# Fitting a nanobody to a bacterial glutaredoxin

The surface this binder covers is a short helix and the neighbouring loops of a bacterial glutaredoxin, where charged side chains lie beside hydrophobic ones. The binder is a nanobody (VHH) of 118 residues.

Target sequence: MELVFVTREGCGLCEKAERALWALGVPYLRRDVDRDPELFARYTFRVPVLLWGEEVLLEGAFGERELVEVAARLGGGTWTR

Starting nanobody: DVQLVESGGGLVQPGGSLRLSCVASGFSVSDYAMGWVRQAPGKGLEWVSEIDPDGDTNYADSVKGRFAISRDNAKNTLYLQMNRLKPEDTAVYYCARGETEPLNRLYAGQGTQVTVSS

Backbone model:
């Protein structure tokens, strides 16, 4: 099971969230919300969205702090590379 | 009874302008992310613009600088001002509300046709 980052081109909050994922070395699959009808129907006004399976871990405005908190909730403490 | 009713579409020449309206009922437009999506003939849905509860706006690159989203909370109405229209803007335009848990579904109205043609 992999983290999925649902994003859109030209989205400032999406860019901020993705920079945070890169800064922490979080492995993820990137999905363009505009290229998948099911993602579009669910997430078009919610991007960025970080998914773990079907669970929304984070959405909207998030950065490094929120990512660290989620890692602790999942029992990992840090993200693997 | 969530309802969204779009209006203001029509036939316009390239370079022209239109103002779309979306009257909402059953909820307050200020409480949700609201926006516009469009569907060109034979194509899938395309996100156009959104305004969040705090009033921050975002636009697709293809319309940035030409379209302006706004809302009037007293009239519970969402607007899309469309300037410098191009044939590529021809589509059915839908007003849409973002949904929160548990359903996570986009709610949209019936749409209004915009046709940009000489």
């Amino acid at each position: 099971m992999e983290l999925v980052f649902v994003t859109r081109e030209g989205c400032g909050l999406c860019e901020k969230a993705e920079r945070a994922l890169w800064a922490l070395g979080v492995p993820y699959l990137r999905r363009d919300v505009d290229r998948d009808p099911e993602l579009f129907a669910r997430y078009t006004f919610r991007v960025p969205v970080l998914l773990w399976g079907e669970e929304v871990l984070l959405e909207g405005a998030f950065g490094e702090r929120e990512l660290v908190e989620v890692a602790a909730r999942l029992g990992g403490g840090t993200w693997t590379r | 009874d969530v309802q969204l009713v779009e209006s203001g579409g029509g036939l316009v020449q390239p370079g022209g302008s239109l103002r779309l309206s979306c009257v909402a009922s059953g909820f307050s437009v200020s409480d949700y992310a609201m926006g516009w999506v469009r569907q060109a003939p034979g194509k899938g849905l395309e996100w156009v613009s959104e305004i969040d509860p705090d009033g921050d706006t975002n636009y697709a690159d293809s319309v940035k600088g030409r379209f302006a989203i706004s809302r009037d909370n007293a009239k519970n109405t969402l607007y899309l001002q469309m300037n410098r229209l191009k044939p590529e803007d021809t589509a059915v335009y839908y007003c849409a509300r973002g949904e929160t848990e548990p359903l996570n579904r986009l709610y949209a109205g019936q749409g209004t046709q915009v046709t940009v043609s000489s």

Residues are numbered sequentially along each chain, not by an antibody scheme. Each candidate is made from the template, meaning the best design so far, and compared with it. Every structure and outcome here reflects a computational model's view of the interface, not a laboratory measurement.

## The binder's CDR3 loop and adjoining sheet

Is binding better after G98R, near the start of the binder's third complementarity-determining region (CDR3), or not?

Prediction: Not. It is computed to be worse. Neither the starting design nor this candidate settles into a reliable position on the target, so contacts cannot explain the difference. G98 stays.

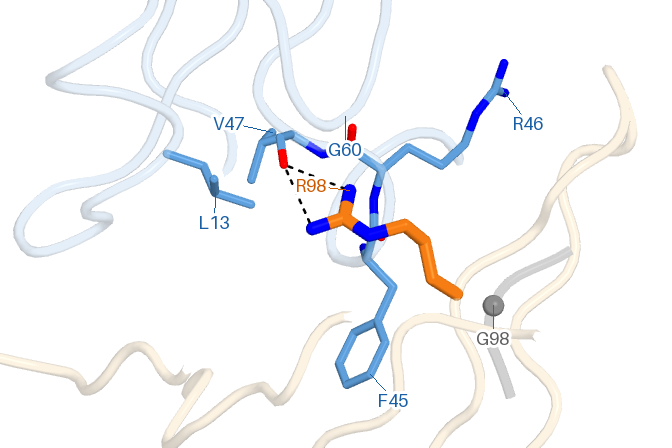
G98R is shown with target L13, F45, R46, V47 and G60, with the old side chain in gray, the new one in orange and the target's residues in blue. Here and below, any dashes link polar atoms that lie close in one sampled model; a bond that most other predictions lack is treated as absent in the text.

Is E50I, at the edge of the binder's CDR2, predicted to improve on the template?

Prediction: No, it is a step backward. Isoleucine replaces an acidic side chain with a branched hydrocarbon, but the complex is too uncertain with either residue to show why that hurts. E50 stays.

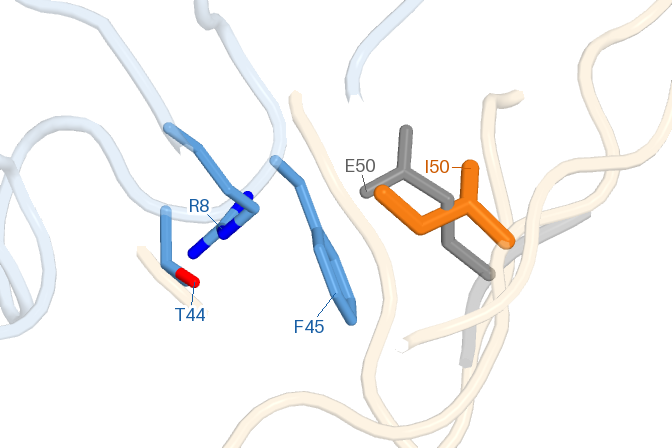
E50I is shown with target R8, T44 and F45.

Compared with the template, does L106F, late in CDR3, improve binding?

Prediction: Yes, modelled binding improves. Where the leucine version has no dependable placement, the nanobody now takes up a defined one. Binder F106 rests against target F40, A41, T44 and F45, and its backbone forms a hydrogen bond with that of A41. The broad, flat ring probably suits this largely hydrophobic patch, where helix gives way to loop, better than leucine does. L106F is carried forward.

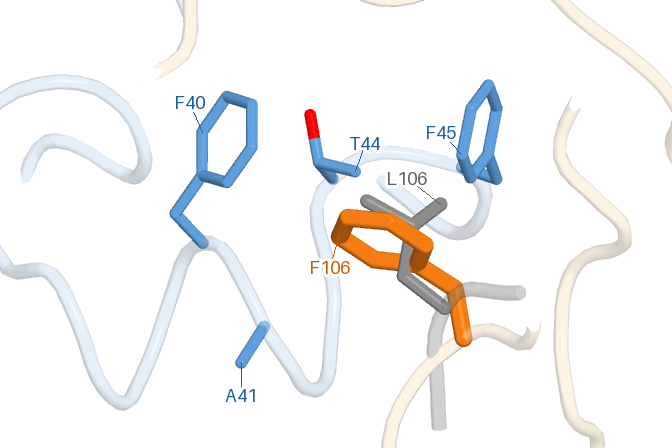
L106F is shown with target F40, A41, T44 and F45.

## The binder's strand after CDR1

Does binding drop with G35S, in the strand that follows CDR1?

Prediction: Yes, it is expected to drop sharply. In the template, binder G35 just grazes target F45, and with serine the nanobody can no longer be placed with confidence. Having no side chain, glycine may leave room for the target's ring, room that even a small polar group would invade. G35 stays.

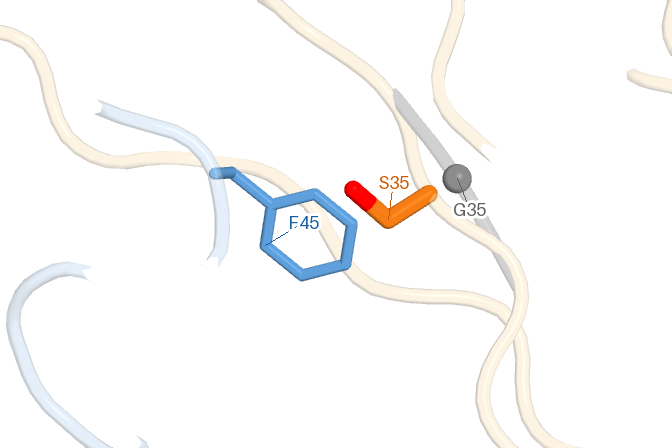
G35S is laid onto the template's pose, beside target F45.

Would G35L make the binder better?

Prediction: Probably not; it looks far worse. Glycine's light contact with target F45 again gives way to an uncertain complex. Leucine is normally a good partner for an aromatic ring, so its failure alongside serine suggests that the trouble is size more than polarity. The template keeps its glycine.

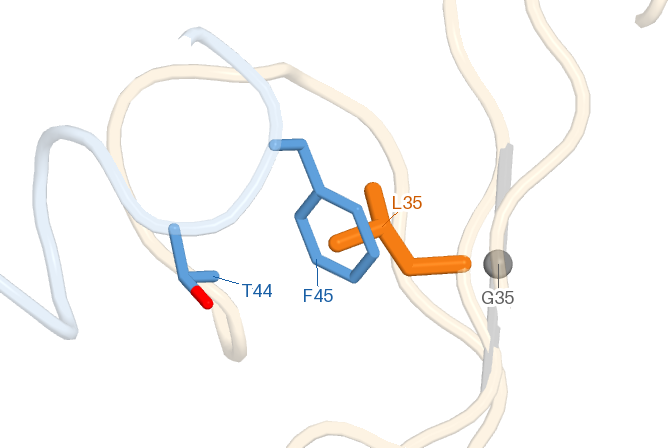
G35L is laid onto the template's pose, beside target T44 and F45.

## CDR1 and CDR3 along the target's helix and loop

Is binding better after A33V in CDR1 together with L103G in CDR3, or not?

Prediction: Better, yes, as modelled. Binder A33 only brushes target F45, whereas valine fits against it, plausibly because its two extra methyl groups close a gap. Meanwhile, binder L103 gives up its contact with target E54, and the glycine merely skims target R42. Taking a hydrophobic side chain away from an acid, or freeing the loop to bend, could also help. The substitutions arrive together, so neither can claim the gain alone. Both enter the template.

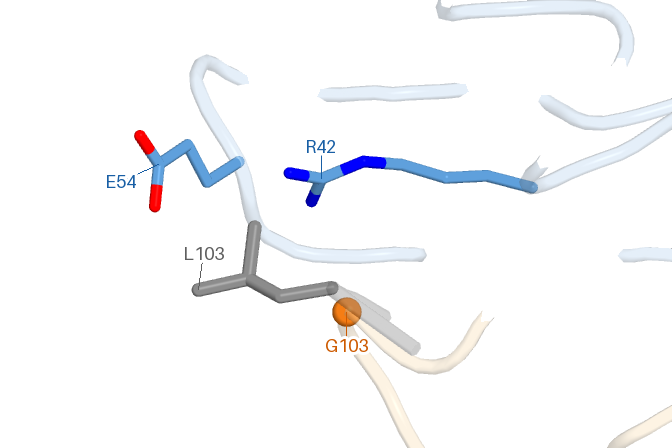
L103G is shown with target R42 and E54.

Is the F106N candidate predicted to be an improvement on the template?

Prediction: No, it is a long step backward. Asparagine keeps the backbone hydrogen bond with target A41, adds another bond to that residue's backbone and still meets target F45. However, the packing against target F40, A41 and T44 disappears, and binder V37 loses its contact with F45 as well. An extra hydrogen bond seems a poor exchange for the nonpolar surface that the ring covers. F106 stays.

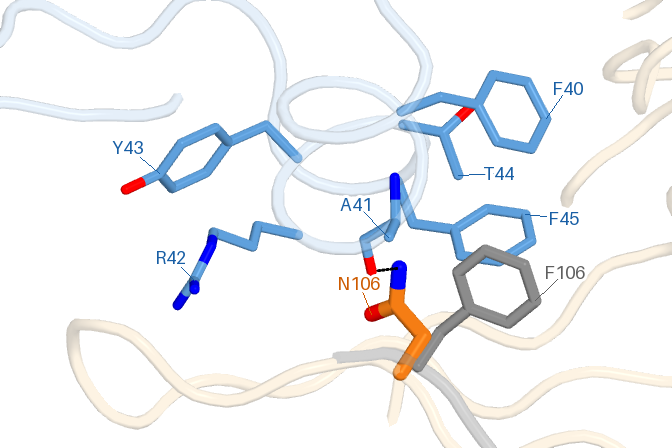
F106N is shown with target F40, A41, R42, Y43, T44 and F45.

Next to the template, does R105F, at the neighbouring CDR3 position, improve binding?

Prediction: No, computed binding declines. Binder R105 forms a salt bridge with target E38 and lies against A41, although it also sits near the like charge of R42. Phenylalanine contacts A41 and R42 but cannot pair with E38. A likely reading is that a wholly nonpolar ring is ill suited to this charged face of the helix. R105 stays.

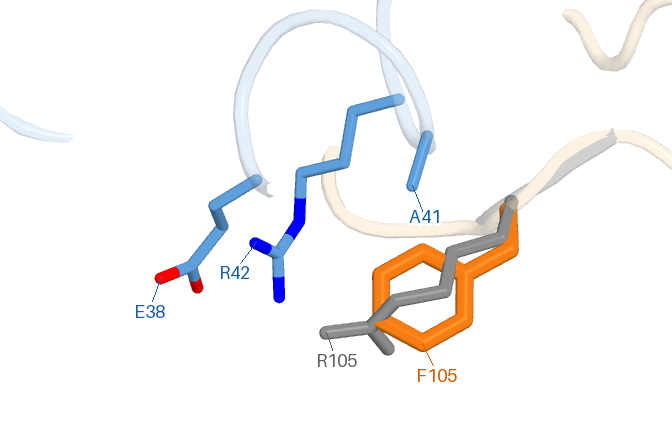
R105F is shown with target E38, A41 and R42.

Does binding drop when R105E reverses the charge at that position?

Prediction: No, it is expected to hold about steady. Glutamate keeps the contact with target A41, while both the salt bridge to E38 and the close approach to positive R42 vanish. The lost attraction and the relieved repulsion may roughly cancel. The salt bridge therefore looks dispensable, and its loss alone is unlikely to explain the phenylalanine result. With no clear gain, the template retains R105.

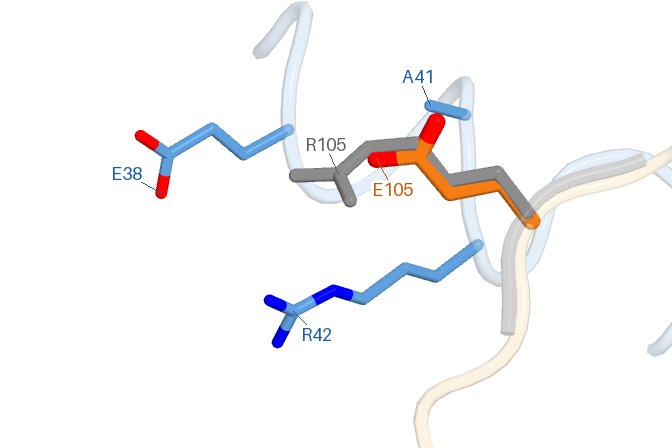
R105E is shown with target E38, A41 and R42.

## Around target F45

Would F106V make the binder better?

Prediction: Probably not; it looks much worse. Valine preserves the backbone hydrogen bond with target A41 and still lies against A41 and F45, but it no longer reaches F40 or T44. Hydrophobic character alone appears insufficient here: as the comparison with leucine also suggests, the side chain needs the breadth to span the patch. F106 stays.

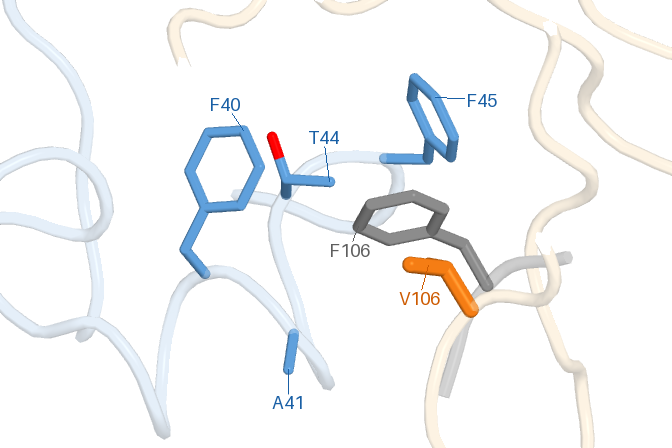
F106V is shown with target F40, A41, T44 and F45.

Is binding better after V33Y in CDR1, or not?

Prediction: Not. It is modelled as worse. Valine sits snugly against target F45, while tyrosine makes only glancing contact despite its size. Its long, rigid side chain may be unable to turn into the space that valine fills, so a larger residue ends up touching less. V33 stays.

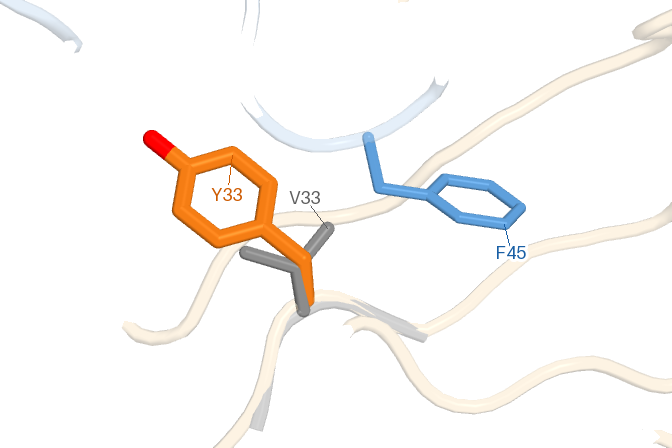
V33Y is shown with target F45.

Is G35Y, in the adjoining strand, predicted to improve on the template?

Prediction: No, it is a large step backward. The template's glycine lies at the fringe of target F45, and with tyrosine no trustworthy arrangement of the complex emerges. Small polar, aliphatic and aromatic replacements all fare badly, which strengthens the inference that this spot must be left open. G35 stays.

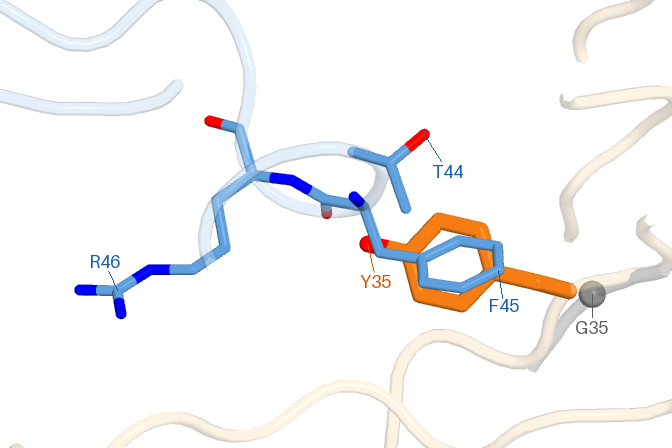
G35Y is laid onto the template's pose, beside target T44, F45 and R46.

## The binder's loops and the target's charged rim

Compared with the template, does the CDR3 pair E101S and R105E improve binding?

Prediction: No, computed binding is on a par. Binder residue 101 forms a hydrogen bond to target R46 through its backbone, which serine does just as glutamate does. E105 again keeps target A41 while shedding both the E38 salt bridge and the like-charge approach to R42. Since R105E alone is also about neutral, the side chain at 101 seems to matter little in this exchange. Neither substitution is kept.

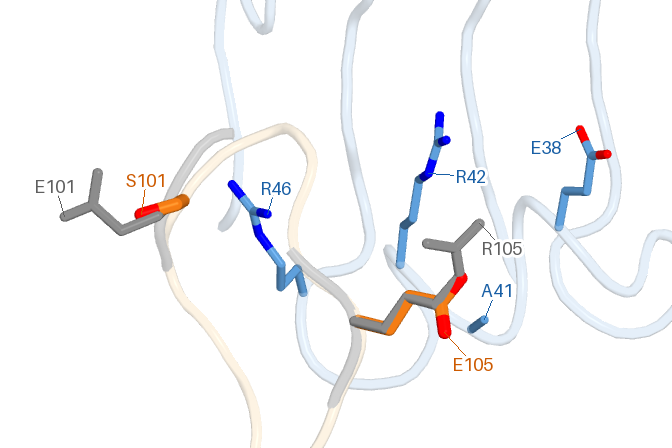
R105E and E101S are shown with target E38, A41, R42 and R46.

Does binding drop with the adjacent substitutions R105Y and F106Y?

Prediction: Yes, modelled binding drops steeply. Binder Y105 trades the salt bridge with target E38 for a hydrogen bond and leans on E38, A41 and R42. Y106 keeps the same partners as phenylalanine, including the backbone bond to A41. These contacts do not explain so large a loss. A ring at 105 may again be unwelcome, or burying a hydroxyl at 106 may be costly, but the effects cannot be separated. The template is unchanged.

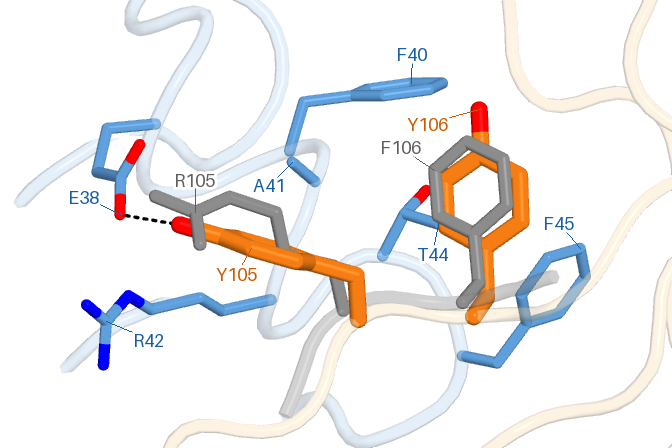
F106Y and R105Y are shown with target E38, F40, A41, R42, T44 and F45.

Would N104A, in the middle of CDR3, make the binder better?

Prediction: Probably, yes. Asparagine only brushes target A41 and R42, and alanine does the same while also coming just within reach of R46. So faint a change in contacts hardly accounts for the gain. Alanine may favor a suitable loop shape, or remove a polar amide that has no good partner on the target. N104A is carried forward.

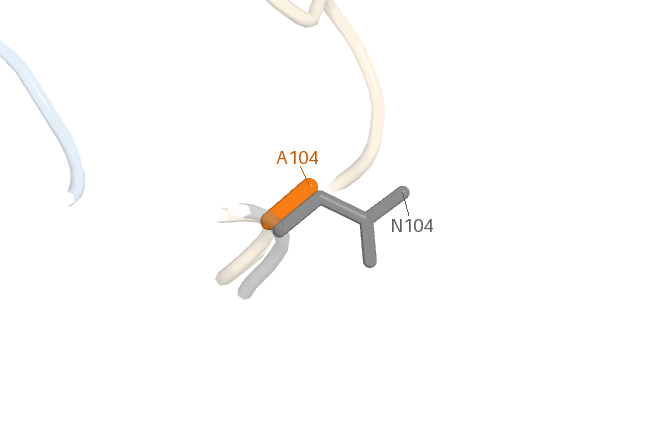
N104A is shown in close-up, with no target residue near enough to be drawn.

Is binding better after V33W in CDR1 together with G103Y in CDR3, or not?

Prediction: Not. It is computed to be far worse. Tryptophan, like tyrosine at 33, scarcely meets target F45, where valine fits closely. Binder Y103 gains contact with target R42 and E54, including a hydrogen bond to the E54 backbone, but binder T100 loses its backbone hydrogen bond to target R46. The added bulk may shift the loops at the expense of existing contacts, though neither substitution can be blamed alone. Both are left out.

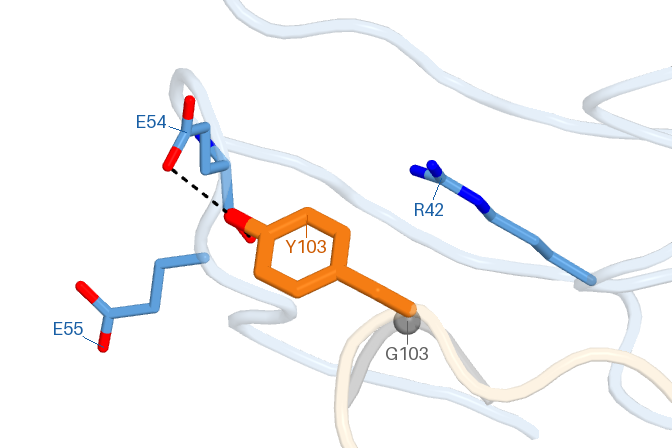
G103Y is shown with target R42, E54 and E55.

## The whole interface

The best design overall carries A33V, L103G, N104A and L106F. It ranks far above the start, and its interface is predicted with confidence.

Final nanobody: DVQLVESGGGLVQPGGSLRLSCVASGFSVSDYVMGWVRQAPGKGLEWVSEIDPDGDTNYADSVKGRFAISRDNAKNTLYLQMNRLKPEDTAVYYCARGETEPGARFYAGQGTQVTVSS

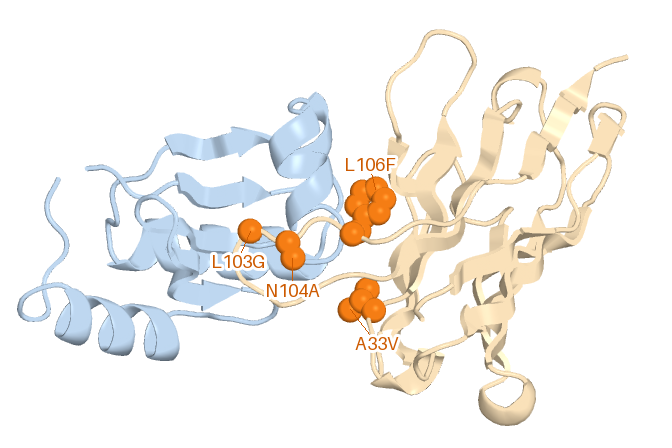
The final complex is shown with the target in pale blue, the binder in pale orange and the side chains that differ from the start as orange spheres.

The predictions favor a binder that surrounds the target's F40 and F45. Binder V33, V37, W47, E50, A96 and F106 gather around F45, while V37, L45, W47 and F106 cover F40, and W47 also meets target R8. Among the residues compared, phenylalanine is preferred at binder position 106, compact hydrophobic valine at 33 and glycine at 35. Binder E50 and G98 also outrank their replacements, though only in designs whose placement is uncertain.

At the charged rim, the backbones of binder T100 and E101 hold target R46. The predictions accept either arginine or glutamate at binder position 105 and favor alanine at 104, with glycine at 103 supported only in company with V33. They argue against adding a side chain at 35, placing aromatic rings at 33 or 105, and shrinking 106, even in return for a new hydrogen bond.